A phenylalanine on an exposed loop is the landmark of this site: a broad, greasy, aromatic side chain that a binder can close around. It belongs to a resolvase from a virus, an enzyme of the kind that cuts branched DNA.

Target, resolvase: MIWELHTMLESKIEKDSVAEAKKYGWFSFKVVSPNFRGAPDRAFIKDGMTVYIEYKQLGKKPTPLQSKVHQIFLDHGVTVHIATSVNETMEILNNEVN

The landmark is target Phe36. Around it the target offers Val31, Ser33, Ala39, Pro40 and Tyr52, and Phe73 reaches in from a nearby helix that also carries Lys68, Ile72 and His76. To the other side, strand residues Phe27, Phe29, Ile45, Lys46 and Thr50 make a second, partly greasy surface. The loop backbone at Val32 is open to hydrogen bonding.

The binder is a minibinder of 69 residues, and two of its helices do the work.

Starting binder: SEEEEEEEEEIDELLTQIMRWLFQNIIQAFNNAGGDDGNKRLVRAFFRHSVRVMRRIRRRLRRRRRRRS

Predicted structure:
């Protein structure tokens, strides 16, 4: 039950974020990560910009492996963001446009 | 040291995994664009982005191999 509620909440945040971002012209898709732990959950694409977002429930942090992978991505031009809400998703995406 | 060598091998493996991941995501992005011409255009930009990142990683891996030689 608790595991299902946590999974539903993150999935709902992601789903609602996709719907909201689409209103502002963002295409997105769920990232496929078989055998690659630490990869982000979703990619958002607009006007030649690519933004990767990992969805977490409020108060949860990336694991040590996730943090290491995110840093390697950053070192090679891929920024992975953490979002815990639809509002946070839109703040991230709006900052990329500015 | 042996710890430094293991850490560098881990980084090389992660870089290889990231390149593989980028390639897989190009396919996934086109699959999710479907037949929508607007989304296909956006996915082509994502493809160009992904190729640039893979080139950076390939260059990094080549430099690491030369240092080990």
């Amino acid at each position: 039950m608790i595991w299902e509620l946590h999974t539903m909440l993150e999935s709902k945040i992601e789903k609602d974020s996709v719907a909201e971002a689409k209103k502002y012209g963002w295409f997105s898709f769920k990232v496929v990560s078989p055998n690659f732990r630490g990869a982000p959950d979703r990619a958002f694409i607009k006007d030649g910009m690519t933004v990767y977002i990992e969805y977490k429930q409020l108060g949860k942090k990336p694991t040590p492996l996730q943090s290491k992978v995110h840093q390697i991505f950053l070192d090679h031009g891929v920024t992975v963001h953490i979002a815990t809400s639809v509002n946070e998703t839109m703040e991230i995406l709006n900052n990329e446009v500015n | 040291s042996e710890e430094e060598e293991e850490e560098e091998e881990e980084i090389d493996e992660l870089l290889t995994q990231i390149m593989r991941w980028l390639f897989q995501n190009i396919i996934q992005a086109f699959n999710n664009a479907g037949g929508d011409d607007g989304n296909k255009r956006l996915v082509r930009a994502f493809f160009r982005h992904s190729v640039r990142v893979m080139r950076r990683i390939r260059r990094r891996l080549r430099r690491r191999r030369r240092r080990r030689s």

Binder helix 1 lays Trp21 into the Phe36 region, with Ile18 and Gln17 beside it, and Asn25, Gln28, Ala29 and Asn32 running on toward Phe29 and Phe27. Its Glu10 forms a salt bridge with target Lys68. Binder helix 2 covers the strands with Phe46 and reaches target His76 with Arg56, Ile57 and Arg60. Everything here, structures and changes in binding alike, comes from a computational model judging predicted interfaces; nothing is measured. This starting design is the first baseline.

Looked at Ala29Val today. Predicted call: reduces binding, by a plain margin. Position 29 sits on binder helix 1 against target Phe29. Alanine touches that ring, and valine still does. The neighbors change, though: binder Gln28 and Asn32 both lose their contact with Phe29, and Val43 loses Phe27, while Leu42 picks up Ile45. The likely reason is size, with the larger valine crowding out side chains that shared the ring. The baseline stays as it was.

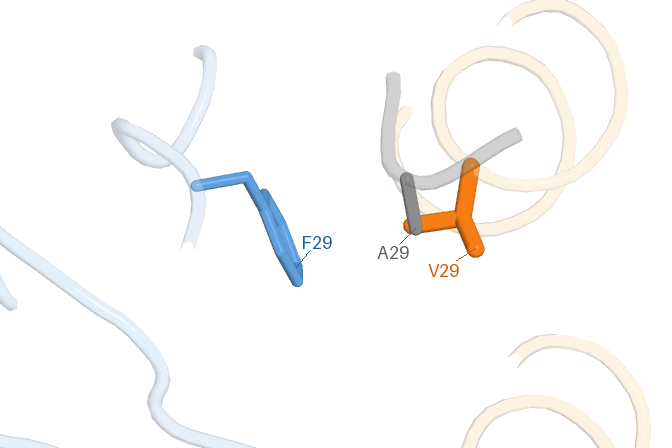
Close-up of Ala29Val, with the old binder side chain in gray, the new one in orange and target Phe29 in blue. Each close-up shows one of several predicted models, with close polar atoms joined by dashes; the discussion ignores those that don't recur across predictions.

Put simply, Gln17Phe makes this binder stick to the target far less tightly, by prediction. In the baseline, Gln17 on helix 1 lies against target Phe36. With phenylalanine there, the model no longer settles on a way for the two proteins to fit together, so there are no new contacts to read. Aromatic on aromatic sounds attractive, but the bulkier ring may simply not fit beside a loop that is already well covered. The baseline is unchanged.

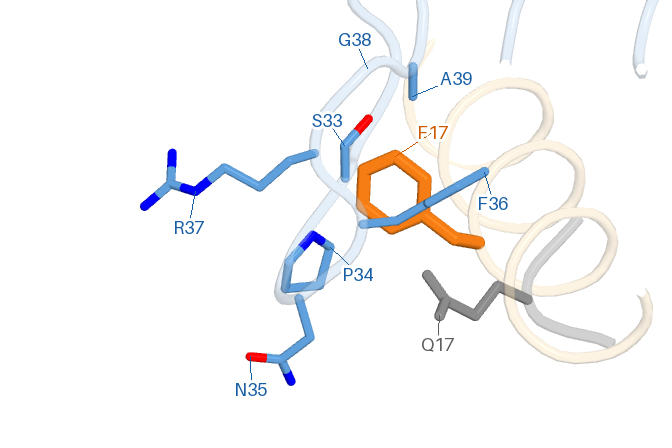
Gln17Phe laid onto the earlier design's pose, with target Phe36 and its loop neighbors from Ser33 to Ala39.

Looking at Trp21Phe, the predicted binding verdict is favorable, and by a large margin. Trp21 sits at the heart of helix 1's contact, against target Val31, Ser33, Phe36, Ala39, Pro40, Tyr52 and Phe73, with a hydrogen bond to Ser33. Phe21 gives up that hydrogen bond yet keeps contact with every one of those residues. Binder His49 also lets go of Thr50. The smaller ring probably fills the same greasy pocket with less strain, which would outweigh the lost bond. This mutant becomes the new baseline, so Phe21 is carried forward.

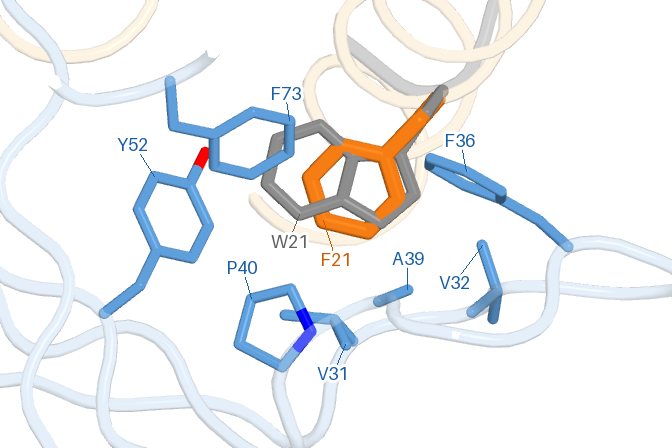
Close-up of Trp21Phe, with target Val31, Val32, Phe36, Ala39, Pro40, Tyr52 and Phe73.

Looked at a triple mutant, Leu15Ile with Ile18Tyr and Gln28Leu. Predicted call: reduces binding, severely. In the baseline, Leu15 only grazes target Ile72 and His76. Ile18 rests on Phe36, Ile72 and Phe73. Gln28 touches Phe29 and Val32 and hydrogen-bonds to the backbone of Lys30. None of the replacements has a dependable position, because the model loses the docked arrangement altogether. Leucine cannot make glutamine's side-chain hydrogen bond, which may contribute, but the three mutations arrive together and the blame can't be divided. The baseline holds.

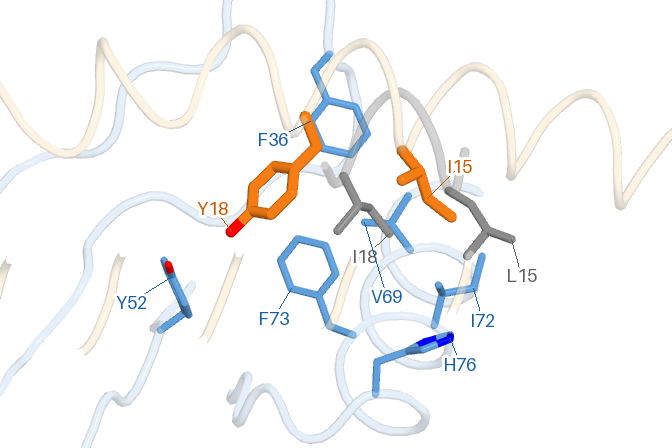
Ile18Tyr and Leu15Ile laid onto the earlier design's pose, with target Phe36, Tyr52, Val69, Ile72, Phe73 and His76.

Put simply, Ser50Glu makes this binder stick to the target much less tightly, as modelled. Ser50, on helix 2, has no lasting contact with the target. Glu50 gains a hydrogen bond to target Tyr52, and His49 now meets Thr50. Meanwhile binder Asn25 drops its hydrogen bond to the backbone of Val32 and bonds to Tyr52 instead. That lost backbone bond may be part of the cost, but the contacts don't account for so large a drop. It is a useful caution: a new hydrogen bond is no guarantee of a better predicted binder. The baseline keeps Ser50.

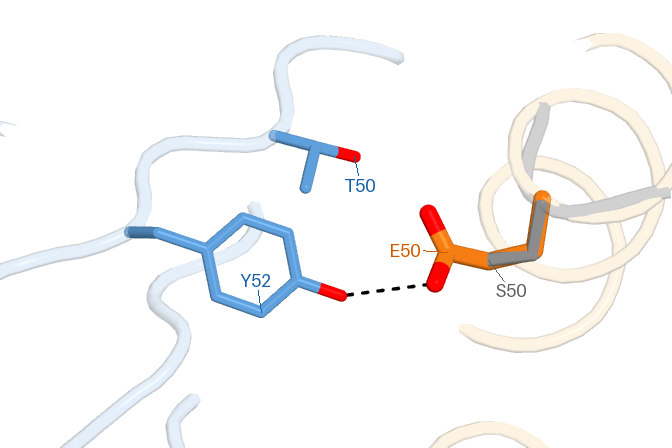
Close-up of Ser50Glu, with target Thr50 and Tyr52.

Looking at Asn25Met, the predicted binding verdict is unfavorable, by a plain margin. Asn25 on helix 1 touches target Phe29 and Val31 and hydrogen-bonds to the backbone of Val32. Met25 keeps Val31, swaps Phe29 for Tyr52, and has no such hydrogen bond to offer. Nearby glutamines rearrange: Gln24 bonds to Ser33, and Gln28 moves its bond from the backbone of Lys30 to that of Val32. A polar side chain seems to suit this spot better, since methionine leaves the job of meeting the loop backbone to its neighbor. Asn25 stays in the baseline.

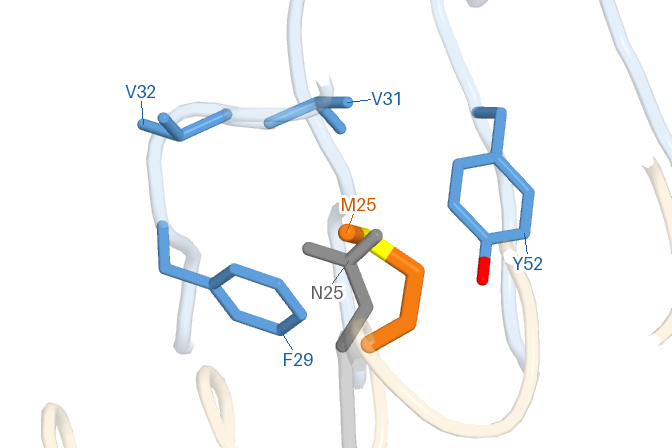
Close-up of Asn25Met, with target Phe29, Val31, Val32 and Tyr52.

Looked at Arg20His next. Predicted call: does essentially nothing to binding. Arg20 is on helix 1 but has no lasting contact with the target, and His20 has none either. The only change is elsewhere, where binder His49 comes to rest on Thr50. A position that doesn't engage the target has little to lose, which probably explains the flat result. The baseline keeps Arg20.

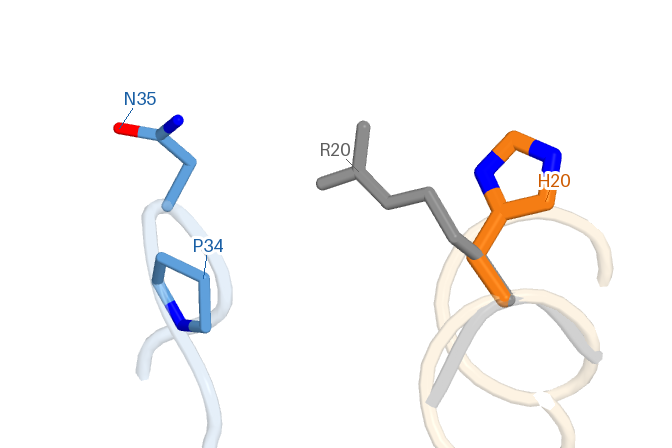
Close-up of Arg20His, with target Pro34 and Asn35.

Put simply, Ile18Leu makes this binder stick to the target about as before, in the model's estimate. Ile18 rests on target Phe36, Ile72 and Phe73. Leu18 holds on to both phenylalanines but loses Ile72, while neighboring Leu15 gains His76. Leucine and isoleucine are equally greasy and the same size, so a near-even trade is plausible. With no gain, the baseline keeps Ile18.

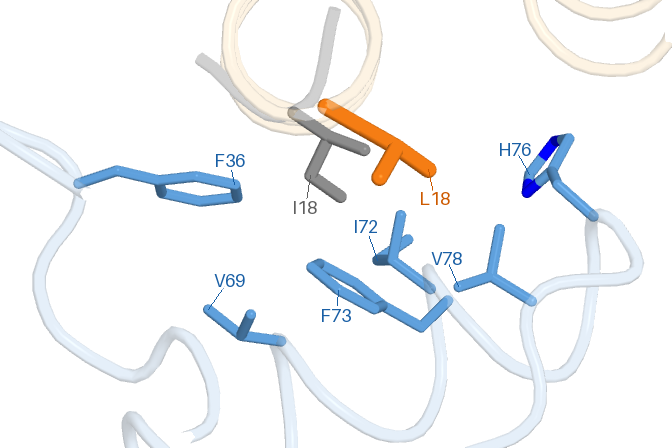
Close-up of Ile18Leu, with target Phe36, Val69, Ile72, Phe73, His76 and Val78.

Looking at Phe21Asn, the predicted binding verdict is strongly unfavorable. This is the central position again, where the baseline's Phe21 touches target Val31, Ser33, Phe36, Ala39, Pro40, Tyr52 and Phe73. With asparagine there, the model can't commit to a docked arrangement. The inference is straightforward: a small polar side chain can't replace an aromatic ring among so many greasy neighbors. Phe21 remains.

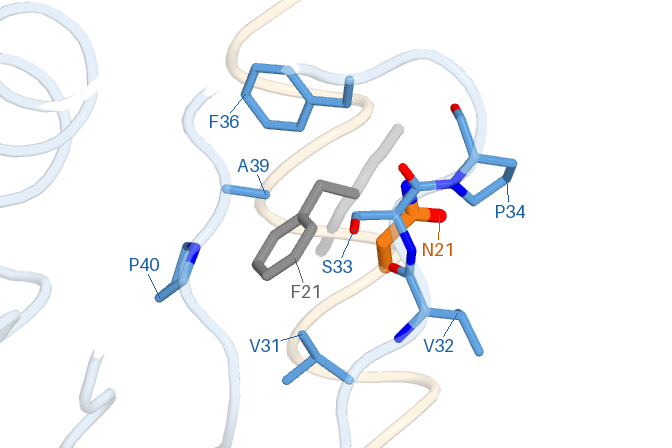
Phe21Asn laid onto the earlier design's pose, with target Val31, Val32, Ser33, Pro34, Phe36, Ala39 and Pro40.

Looked at Ala29Val again, now in a baseline that carries Phe21 rather than Trp21. Predicted call: reduces binding, this time by a large margin. Ala29 still lies on target Phe29, but with Val29 the predicted complex has no settled arrangement. In the earlier background, valine at least kept its contact with the ring. Extra bulk beside Phe29 is a reasonable suspect in both cases, though the contacts don't show why the penalty grows. Ala29 stays.

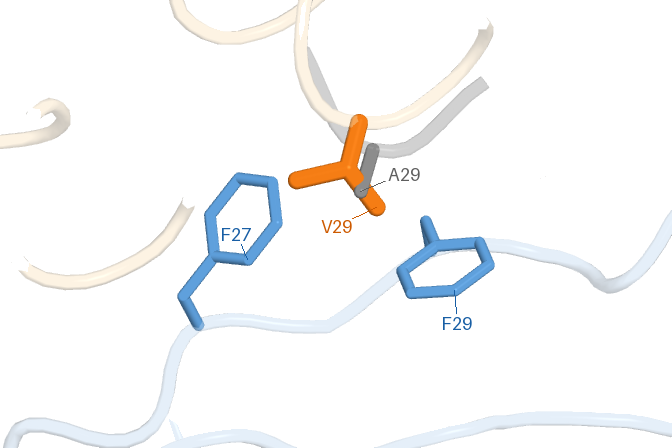
Close-up of Ala29Val in the Phe21 background, with target Phe27 and Phe29.

Put simply, Gln17Asn leaves this binder sticking to the target about as well as before, by prediction. Gln17 lies against target Phe36, and so does Asn17. The two side chains carry the same polar group and differ only slightly in length, so it makes sense that the change passes almost unnoticed. The baseline keeps Gln17.

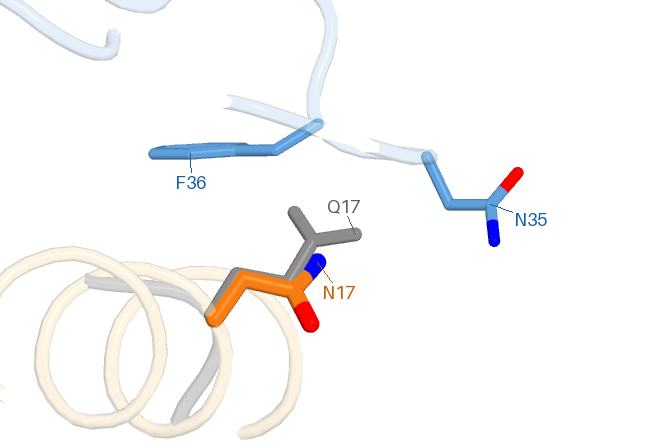
Close-up of Gln17Asn, with target Asn35 and Phe36.

Looking at Gln24Leu, the predicted binding verdict is favorable, a plain improvement. Gln24, on helix 1, has only a glancing touch with target Val32 and Pro34. Leu24 settles properly against Pro34. A greasy side chain is a natural partner for proline's nonpolar ring, and that is the likely source of the gain. This mutant becomes the baseline, now carrying Phe21 and Leu24.

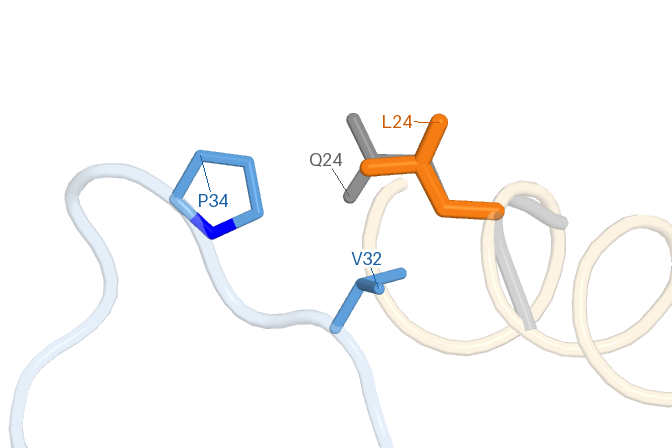
Close-up of Gln24Leu, with target Val32 and Pro34.

Looked at another triple mutant: Glu5Leu, Asn39Asp and Ser50Glu. Predicted call: reduces binding, severely. Glu5 on helix 1 and Ser50 on helix 2 have no lasting contact with the target, while Asn39 on helix 2 touches Phe27. All three replacements end up without a reliable placement. Ser50Glu was already strongly unfavorable by itself in an earlier background, so it may weigh heavily here, but nothing isolates Glu5Leu or Asn39Asp. The baseline is unchanged.

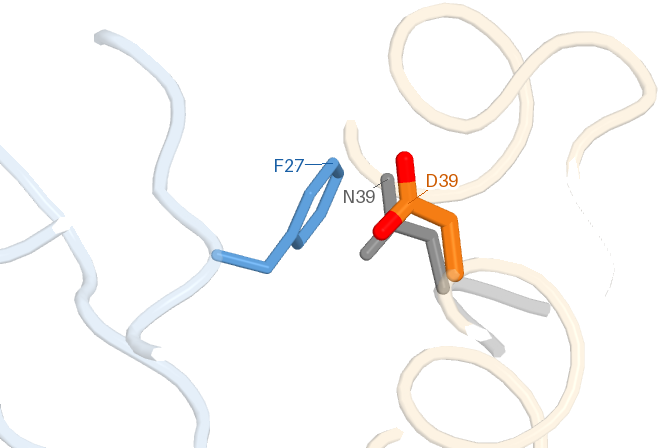
Close-up of Asn39Asp, with target Phe27.

Put simply, the combination of Ile18Met, Asn32Val and Arg60Asp makes this binder stick to the target more tightly, a plain predicted gain. Met18 covers the same target residues as Ile18: Phe36, Ile72 and Phe73. Val32 stays on Phe27 and Phe29, as Asn32 did. Asp60 replaces arginine's packing on His76 with a hydrogen bond to it. Around them, Ala33 gains Phe27 and His49 gains Thr50, but His49 loses a hydrogen bond to the backbone of Gly77, and Arg56 loses one to the backbone of His76. Valine's greasy surface should suit two phenylalanines better than asparagine's, though the gain belongs to the trio and can't be assigned to one member. All three mutations join the baseline.

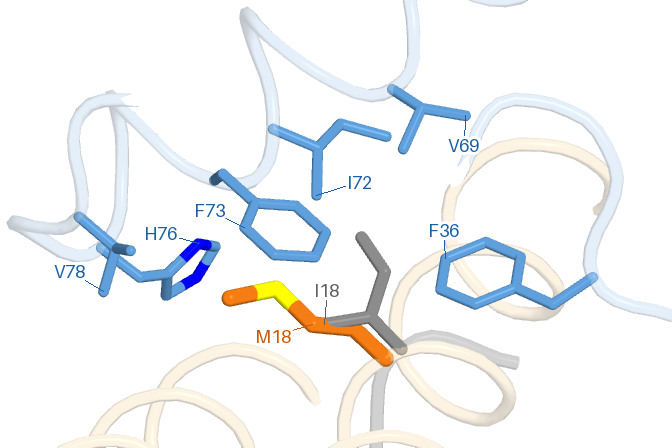
Close-up of Ile18Met, with target Phe36, Val69, Ile72, Phe73, His76 and Val78.

Looking at Ala33Gln, Asn39Met and Arg56Asp together, the predicted binding verdict is strongly unfavorable. In the baseline, Ala33 and Asn39 both touch target Phe27, while Arg56 lies on His76 and hydrogen-bonds to the backbone of Asp75. With the replacements, the predicted fit falls apart. Arg56Asp reverses a charge close to the acidic Asp75, a plausible problem, but the mutations aren't separated. The baseline keeps Ala33, Asn39 and Arg56.

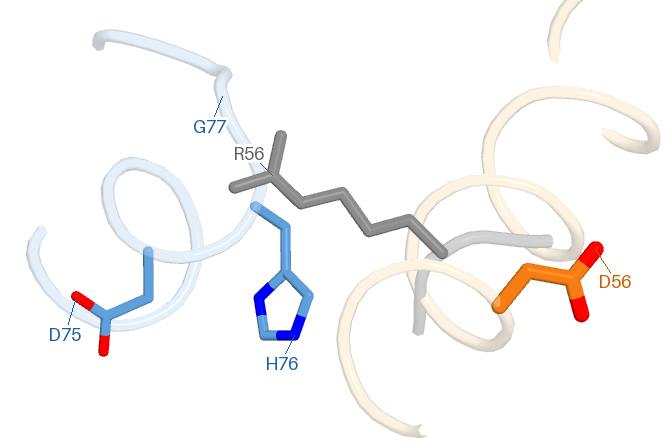
Arg56Asp laid onto the earlier design's pose, with target Asp75, His76 and Gly77.

Looked at Gln28Glu, Phe46Tyr and His49Gly as one mutant. Predicted call: does next to nothing to binding. Glu28 still touches target Phe29 and Val32 but loses the hydrogen bond to the backbone of Lys30. Tyr46 keeps Phe29, Ile45 and Thr50, and adds both contact and a hydrogen bond with Tyr52. Gly49, having no side chain, gives up Thr50. Elsewhere, Met18 reaches Val78. Gains and losses may roughly cancel, though the combined result can't show what each mutation does alone. The baseline stands.

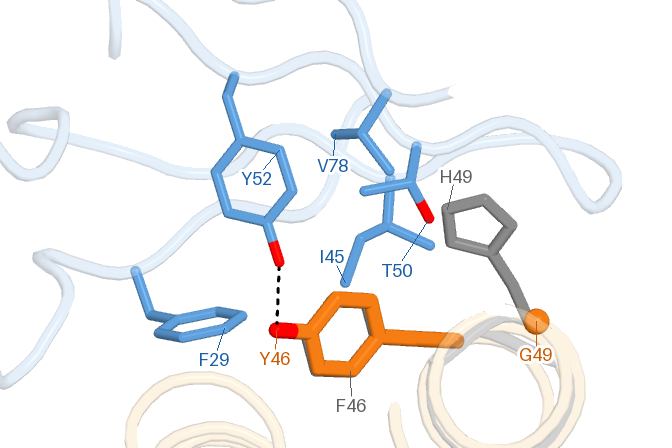
Close-up of Phe46Tyr and His49Gly, with target Phe29, Ile45, Thr50, Tyr52 and Val78.

The overall best is therefore the baseline carrying Trp21Phe, Gln24Leu, Ile18Met, Asn32Val and Arg60Asp. It is predicted to bind far better than the starting design, and the model is confident of its interface.

Final binder: SEEEEEEEEEIDELLTQMMRFLFLNIIQAFNVAGGDDGNKRLVRAFFRHSVRVMRRIRRDLRRRRRRRS

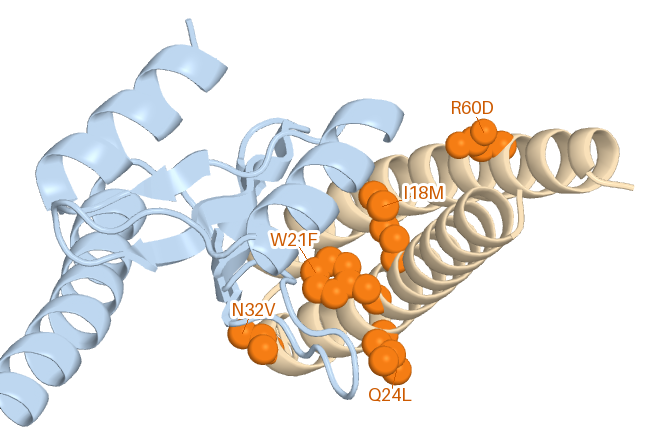
The whole final complex, with the target in pale blue, the binder in pale orange, and the side chains that differ from the start as orange spheres.

What does this target want from a binder? The predictions favor an aromatic side chain at binder position 21, in the greasy pocket around target Phe36. Phenylalanine does far better than tryptophan there, and asparagine fails. Beside it, position 18 favors a flexible or branched greasy residue: isoleucine and leucine come out about even, and methionine appears in a winning trio. Tyrosine is doubtful, having been tried only in a losing group. Position 17 accepts glutamine or asparagine against Phe36, but not phenylalanine.

Along the loop, leucine at position 24 is favored against Pro34, and asparagine at 25 is favored over methionine, probably for its bond to the Val32 backbone. Position 29 should stay small: valine loses against Phe29 in both backgrounds. Valine at 32 and aspartate at 60 belong to the winning trio, so their separate worth is open.

On helix 2, glutamate at position 50 is best avoided; it loses alone and again in company. Phe46 covers the strands, and its change to tyrosine is tolerated alongside changes at 28 and 49. Asn39, Ala33 and Arg56 are sensible to keep, although their replacements failed only in groups. Glu10's salt bridge with target Lys68 looks worth preserving on charge grounds, but it is untested. The broad lesson is to match greasy surface with greasy side chains of the right size, keep polar groups where they meet the loop backbone, and distrust added bulk or a new hydrogen bond until the whole predicted interface agrees.